The target is a DUF222 domain-containing protein from Mycobacterium. Its site is a largely helical surface, rich in acidic side chains, with nonpolar and a few basic residues among them.

Target sequence: MSAISEHRTATGVDDDLELLGEQITALRELGQRDDEVSDEQIYDFSIRWGTALAGRLRRLAHYSALGLLDAADEVGFHTLRKELNEVSTLIDRFKLSRPRLATEVSPSRRHLRTA

The binder is a nanobody (VHH) with this starting sequence: EVQLVESGGGLVQAGGSLRLSCAASGFPFSSYNMGWYRQAPGKQRVVVASITWLGNTEYPDSVKGRFTISRDNAKNTVYLQMNSLKPEDTAVYYCAKLLFGRRGGLNHWGQGTQVTVSS

Every structure and binding outcome here is a computed prediction, with no affinity measurement behind it. Residues are numbered sequentially along each chain, without an antibody numbering scheme. Each candidate is made from the baseline, the best binder so far, and is compared with it.

At the start, CDR1 supplies much of the interface. Pro28 rests on target Glu29, Tyr32 rests on target Thr25, Ser30 and Ser31 hydrogen bond to target Gln32, and Asn33 bonds to target Glu83. Trp53 in CDR2 lies against target Arg28, while Phe100 in CDR3 meets target Gly21, Thr79 and Glu83.

In the model, Trp53Tyr appears to compromise binding. The tryptophan offers target Arg28 a broad aromatic face, a common partner for arginine. Tyrosine has a smaller ring, which may give too little support in this baseline, but the candidate has no reliable pose in which to check that. Trp53 stays.

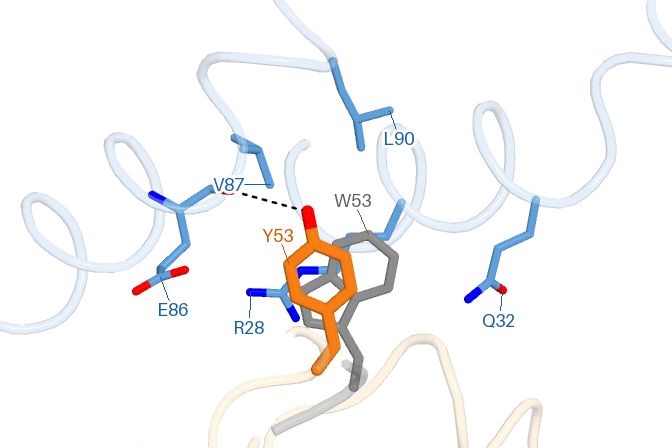
Trp53Tyr, with the old side chain in gray, the new one in orange, and target Arg28, Gln32, Glu86, Val87 and Leu90 in blue. Dashes in these pictures mark polar contacts in a single prediction; some don't hold up in repeat predictions, and the text doesn't count them.

Should Ser30Met and Trp53Phe be adopted, the target is expected to be held more weakly. Ser30 bonds to target Gln32 through both backbone and side chain, and methionine lacks its hydroxyl. Phenylalanine also shrinks the ring facing target Arg28. The new placement is uncertain, and either edit could be responsible.

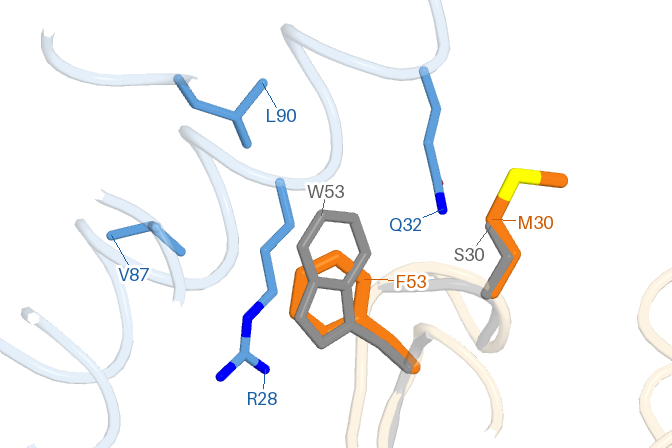
Ser30Met and Trp53Phe laid onto the baseline pose, with target Arg28, Gln32, Val87 and Leu90.

The candidate with Arg102Met and Arg103Lys is predicted to lose affinity. Both CDR3 arginines only graze target Asp14, and Arg103 also brushes target Glu18. Removing a positive charge near this acidic patch may weaken attraction, but such faint contacts explain little, and no dependable pose emerges.

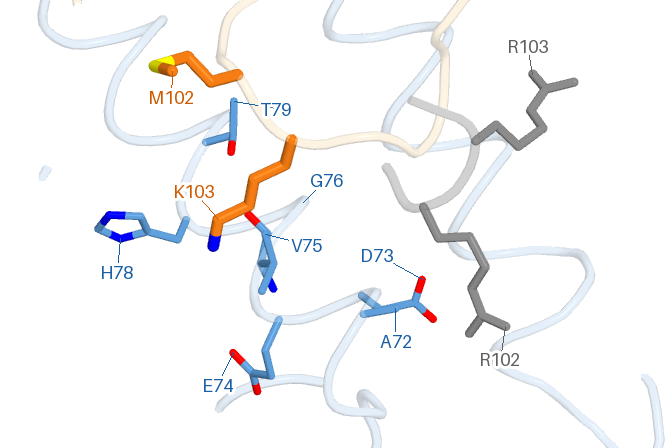
Arg102Met and Arg103Lys overlaid on the baseline pose, near target Ala72, Asp73, Gly76 and Thr79.

Next is Tyr32Phe, and its computed affinity worsens. The tyrosine sits against target Thr25 in the baseline, and the edit keeps the ring while removing only the hydroxyl. No bond from that hydroxyl to the target is seen and the candidate's position is unresolved, so the contacts do not explain the loss.

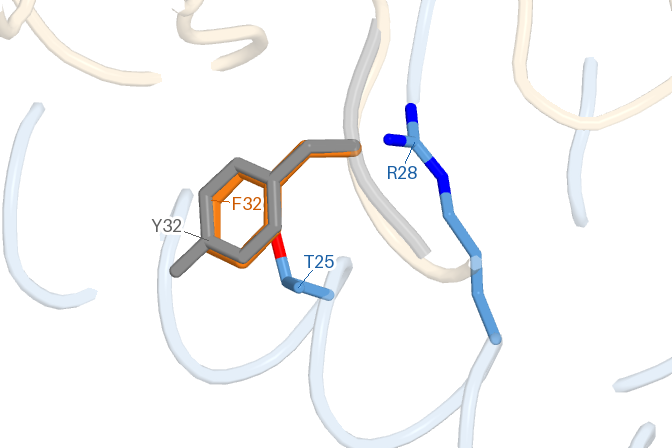
Tyr32Phe placed on the baseline pose, beside target Thr25 and Arg28.

By the calculation, Trp53Asp appears to weaken binding. A carboxylate could in principle pair with target Arg28, but it gives up the flat surface that tryptophan lays against that residue, and the model finds no convincing arrangement. Opposite charge alone seems a poor substitute for packing here.

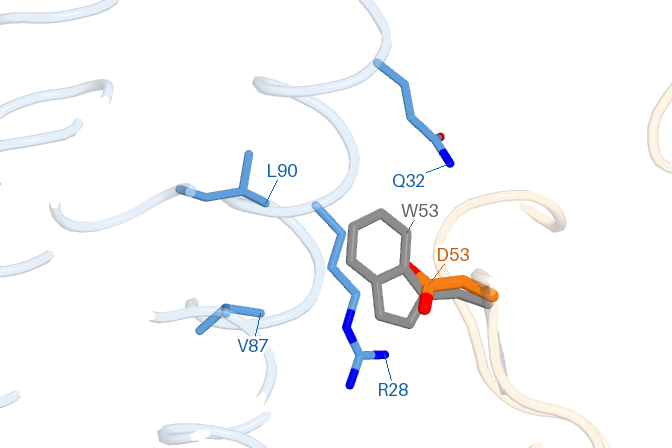
Trp53Asp laid onto the baseline pose, among target Arg28, Gln32, Val87 and Leu90.

With Ser31Gly, the modelled hold on the target is looser. Ser31 bonds through its backbone to target Arg28, and through its side chain to target Gln32 and the backbone of target Glu29, against which it also packs. Glycine removes that side chain and adds flexibility, which may be why the candidate settles into no clear pose.

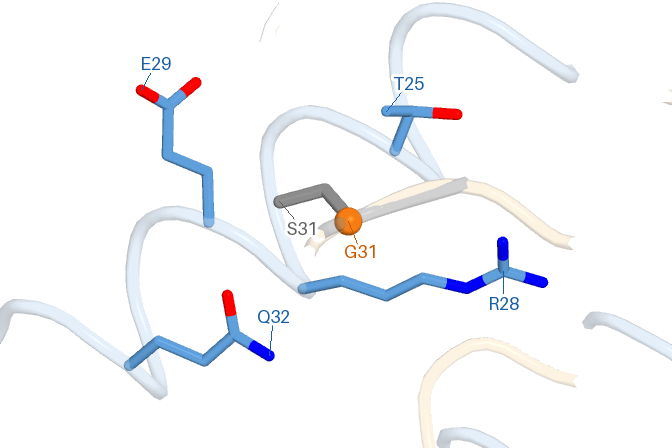
Ser31Gly overlaid on the baseline pose, with target Thr25, Arg28, Glu29 and Gln32.

The candidate carrying Ser30Ile and Arg102Pro is expected to lose affinity. Isoleucine cannot reproduce the serine's side-chain bond to target Gln32. Proline removes a positive charge near target Asp14 and restricts the CDR3 backbone. Both are plausible costs, though the pose is too uncertain to confirm either, and the starting design remains the baseline.

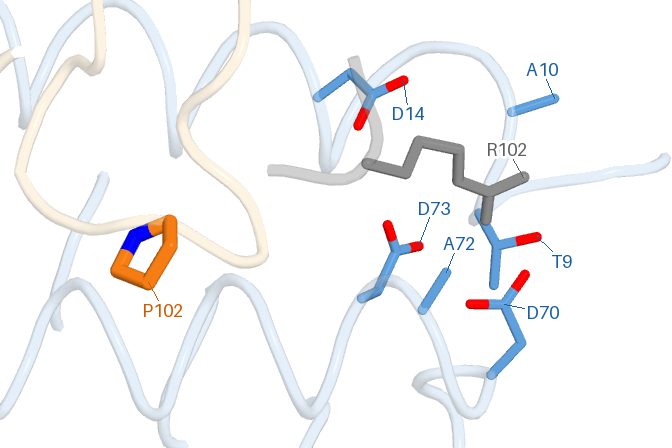
Arg102Pro placed on the baseline pose, near target Asp14, Asp70, Ala72 and Asp73.

Next are Ser31Val and Phe100Leu, and predicted affinity improves greatly. Val31 gives up the serine's side-chain hydrogen bonds but keeps the backbone bond to target Arg28, and it nestles against target Arg28, Glu29 and Gln32. Long polar side chains like these have carbon stems that can suit a small nonpolar neighbour.

Leu100 retains the phenylalanine's contacts with target Gly21, Thr79 and Glu83 and adds target Leu17 and Leu80, suggesting that a branched chain fits between the helices better than a flat ring. The binder also shifts, bringing its Arg103 against target Ala72. Neither edit can take the credit alone, and both enter the baseline.

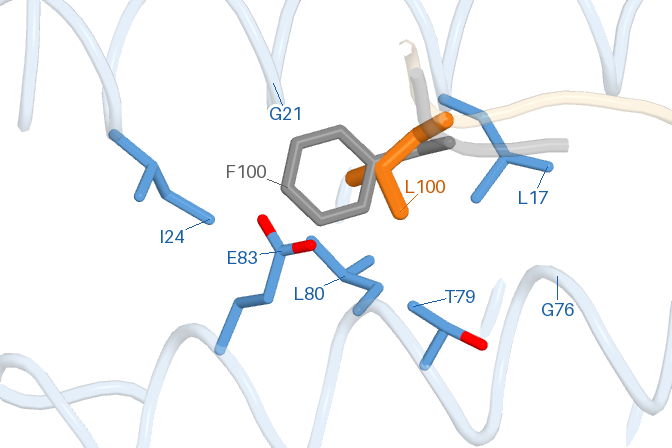
Phe100Leu among target Leu17, Gly21, Thr79, Leu80 and Glu83.

In the model, Thr52Ser appears to boost binding by a wide margin. Thr52 in CDR2 hardly reaches target Glu86, whereas serine hydrogen bonds to it, and binder Asn56 now does too. Dropping the methyl group may let the hydroxyl and its loop approach the carboxylate. In CDR3, Leu106 gains contact with target Glu18, and Leu100 trades target Glu83 for Gly76. Ser52 is carried forward.

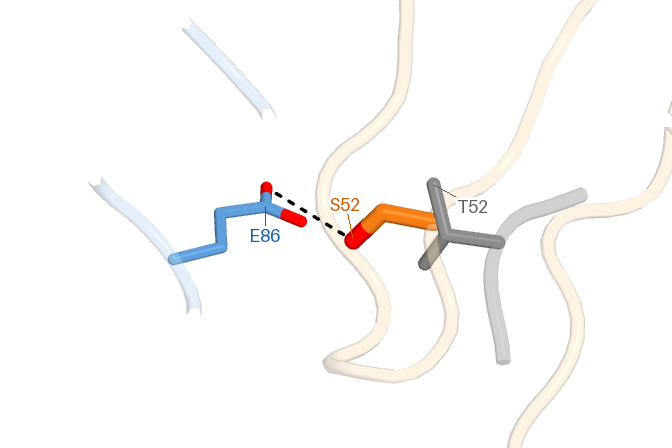
Thr52Ser beside target Glu86.

Should Ser52Asn be adopted, the target is predicted to be held less tightly. Asparagine still bonds to target Glu86, but binder Leu54 and Asn56 lose their contacts with that residue, and Leu100 leaves target Gly76. Taken with the threonine result, this suggests that position 52 must be small enough for its neighbours to share the glutamate. Serine stays.

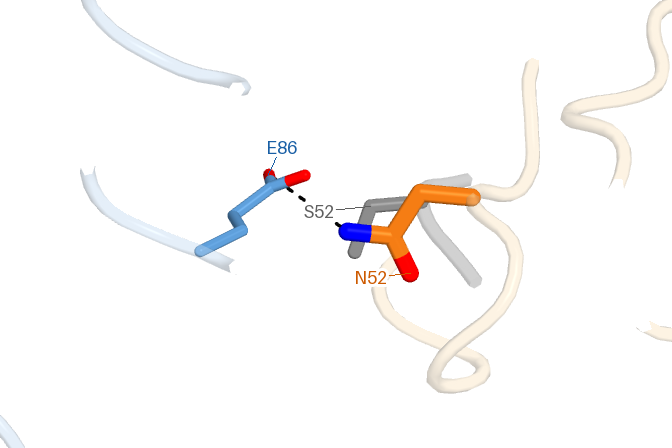
Ser52Asn next to target Glu86.

The candidate with Pro28Lys and Trp53Tyr is predicted to gain affinity. Binder position 28 remains peripheral, with proline skimming target Glu29 and lysine skimming target Gln32. Tyr53 keeps the tryptophan's packing against target Arg28 and Val87 but not Leu90. Elsewhere, Arg102 gains a backbone bond to target Asp14, and Leu100 regains target Glu83 while releasing Leu17 and Gly76.

Both edits join the baseline. Trp53Tyr alone is unfavourable in the starting design, so the difference may lie in the shifted pose, the intervening edits or the lysine's charge near an acidic surface. This candidate cannot separate those possibilities.

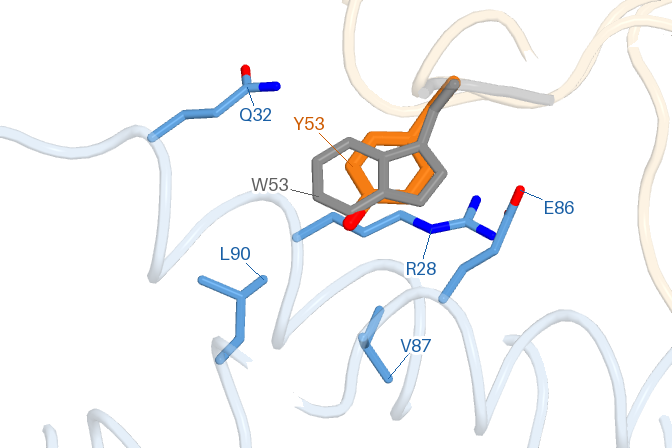
Trp53Tyr with target Arg28, Gln32, Glu86, Val87 and Leu90.

Next come Val31Asn and Leu100Phe, and computed affinity worsens sharply. A polar amide replaces the valine that lies against target Arg28, Glu29 and Gln32, and a rigid ring returns where leucine meets target Gly21, Thr79, Leu80 and Glu83. No trustworthy pose results. The loss supports keeping the aliphatic pair, without showing which member matters more.

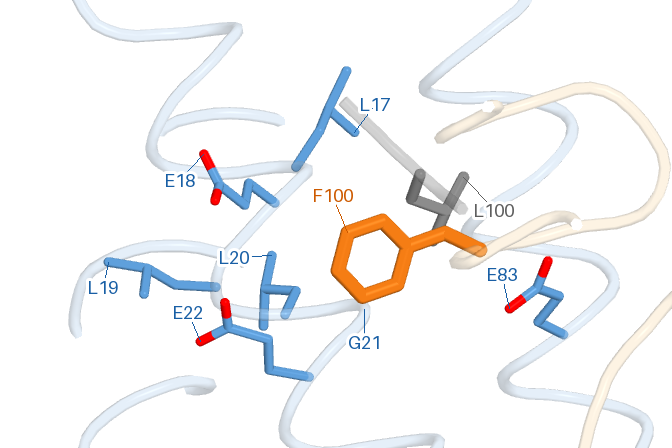
Leu100Phe laid onto the baseline pose, near target Leu17, Glu18, Gly21 and Glu83.

By the calculation, Val31Thr appears to compromise binding. Threonine has nearly the shape of valine, with a hydroxyl in place of a methyl. It keeps the backbone bond and the packing on target Arg28 and Glu29 but loses target Gln32. New contacts from Lys28 to target Glu29 and from Leu100 to target Leu17 do not compensate. This single edit points to a preference for nonpolar surface, and Val31 stays.

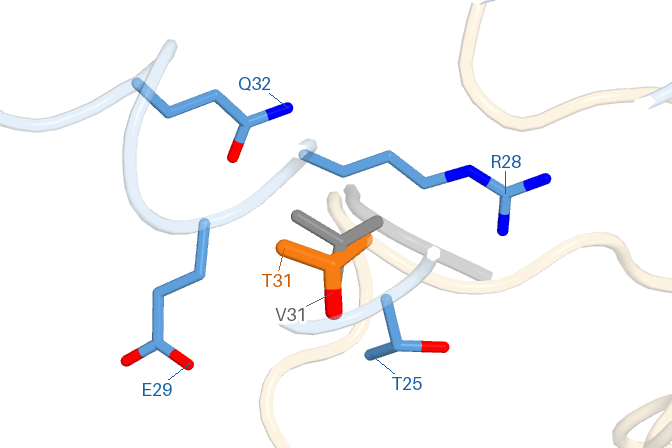
Val31Thr among target Thr25, Arg28, Glu29 and Gln32.

With Ser52Asp and Arg103Lys, the target is expected to be held more weakly. Asp52 puts a negative charge beside target Glu86 in place of a hydrogen bond, and binder Leu54 and Asn56 lose their contacts there. Lys103 keeps the arginine's salt bridge to target Asp73 and its packing on Ala72, while exchanging target Asp70 for Asp14. Repulsion at position 52 looks the likelier cause, though it is not isolated. Neither edit is kept.

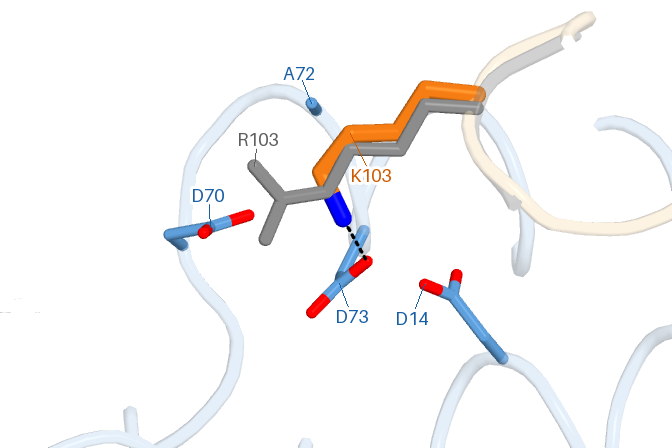
Arg103Lys with target Asp14, Asp70, Ala72 and Asp73.

The Leu100Gly candidate is predicted to lose a great deal of affinity. The leucine's packing on target Gly21, Thr79, Leu80 and Glu83 gives way to just a backbone bond to Glu83. Binder Asn33 also loses target Glu83, and Ser52 and Leu54 lose target Glu86, although Lys28 and Arg102 gain packing on target Glu29 and Glu18 respectively. Leucine seems to brace the neighbouring loops as well as fill its own space, and it stays.

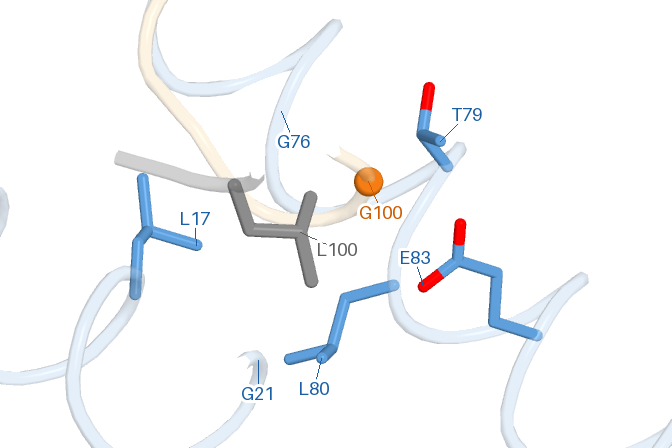
Leu100Gly among target Leu17, Gly21, Gly76, Thr79, Leu80 and Glu83.

Next are Asn33Asp and Tyr53Trp, and modelled affinity worsens markedly. Asp33 forms a salt bridge with target Arg28 but sits close to the like-charged target Glu83, to which asparagine offers a hydrogen bond. Trp53 still covers target Arg28, exchanging Val87 for Gln32 and Leu90. Despite some added packing elsewhere, binder Ser52, Leu54 and Asn56 all lose their contacts with target Glu86. Repulsion, the larger ring or both may displace CDR2, and the baseline is unchanged.

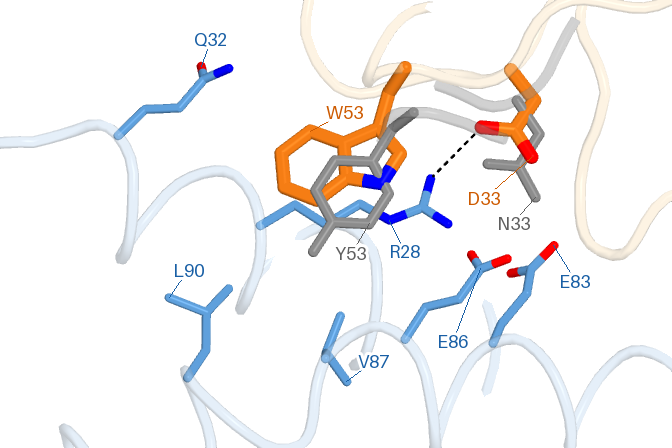
Asn33Asp and Tyr53Trp with target Arg28, Gln32, Glu83, Glu86, Val87 and Leu90.

The best design overall carries Pro28Lys, Ser31Val, Thr52Ser, Trp53Tyr and Phe100Leu. It is predicted to bind far better than the start, and its interface is modelled with confidence.

Final sequence: EVQLVESGGGLVQAGGSLRLSCAASGFKFSVYNMGWYRQAPGKQRVVVASISYLGNTEYPDSVKGRFTISRDNAKNTVYLQMNSLKPEDTAVYYCAKLLLGRRGGLNHWGQGTQVTVSS

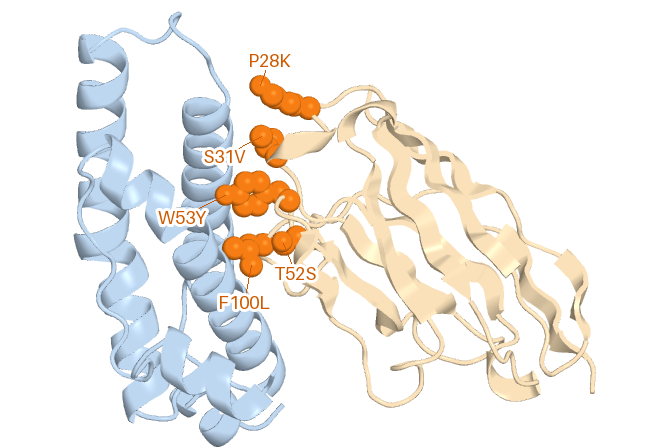
The whole final complex, with the target in pale blue, the binder in pale orange and the side chains that differ from the start as orange spheres.

The predictions favour aliphatic side chains at two binder positions: valine at 31, against target Arg28, Glu29 and Gln32, and leucine at 100, between target Gly21, Thr79, Leu80 and Glu83. They also favour neutral hydrogen-bond donors facing the nearby glutamates. Asn33 serves target Glu83, and a small serine at 52 shares target Glu86 with Leu54 and Asn56. Position 53 suits an aromatic ring against target Arg28, with the preferred size apparently depending on the rest of the design.

Around these positions, the favoured binder keeps Ser30 bonded to target Gln32 and Tyr32 against target Thr25. Its CDR3 brings positive charge to the acidic patch, with Arg102 pairing with target Asp15 and Glu18, and Arg103 with target Asp70 and Asp73, though neither arginine is tested alone. The predictions argue against glycine at 31 or 100, polar side chains at 31, phenylalanine at 32, extra bulk at 52 and aspartate at 53. On the less direct evidence of paired edits, they also disfavour phenylalanine at 100 and acidic side chains at 33 or 52, where they face the target's own negative charges.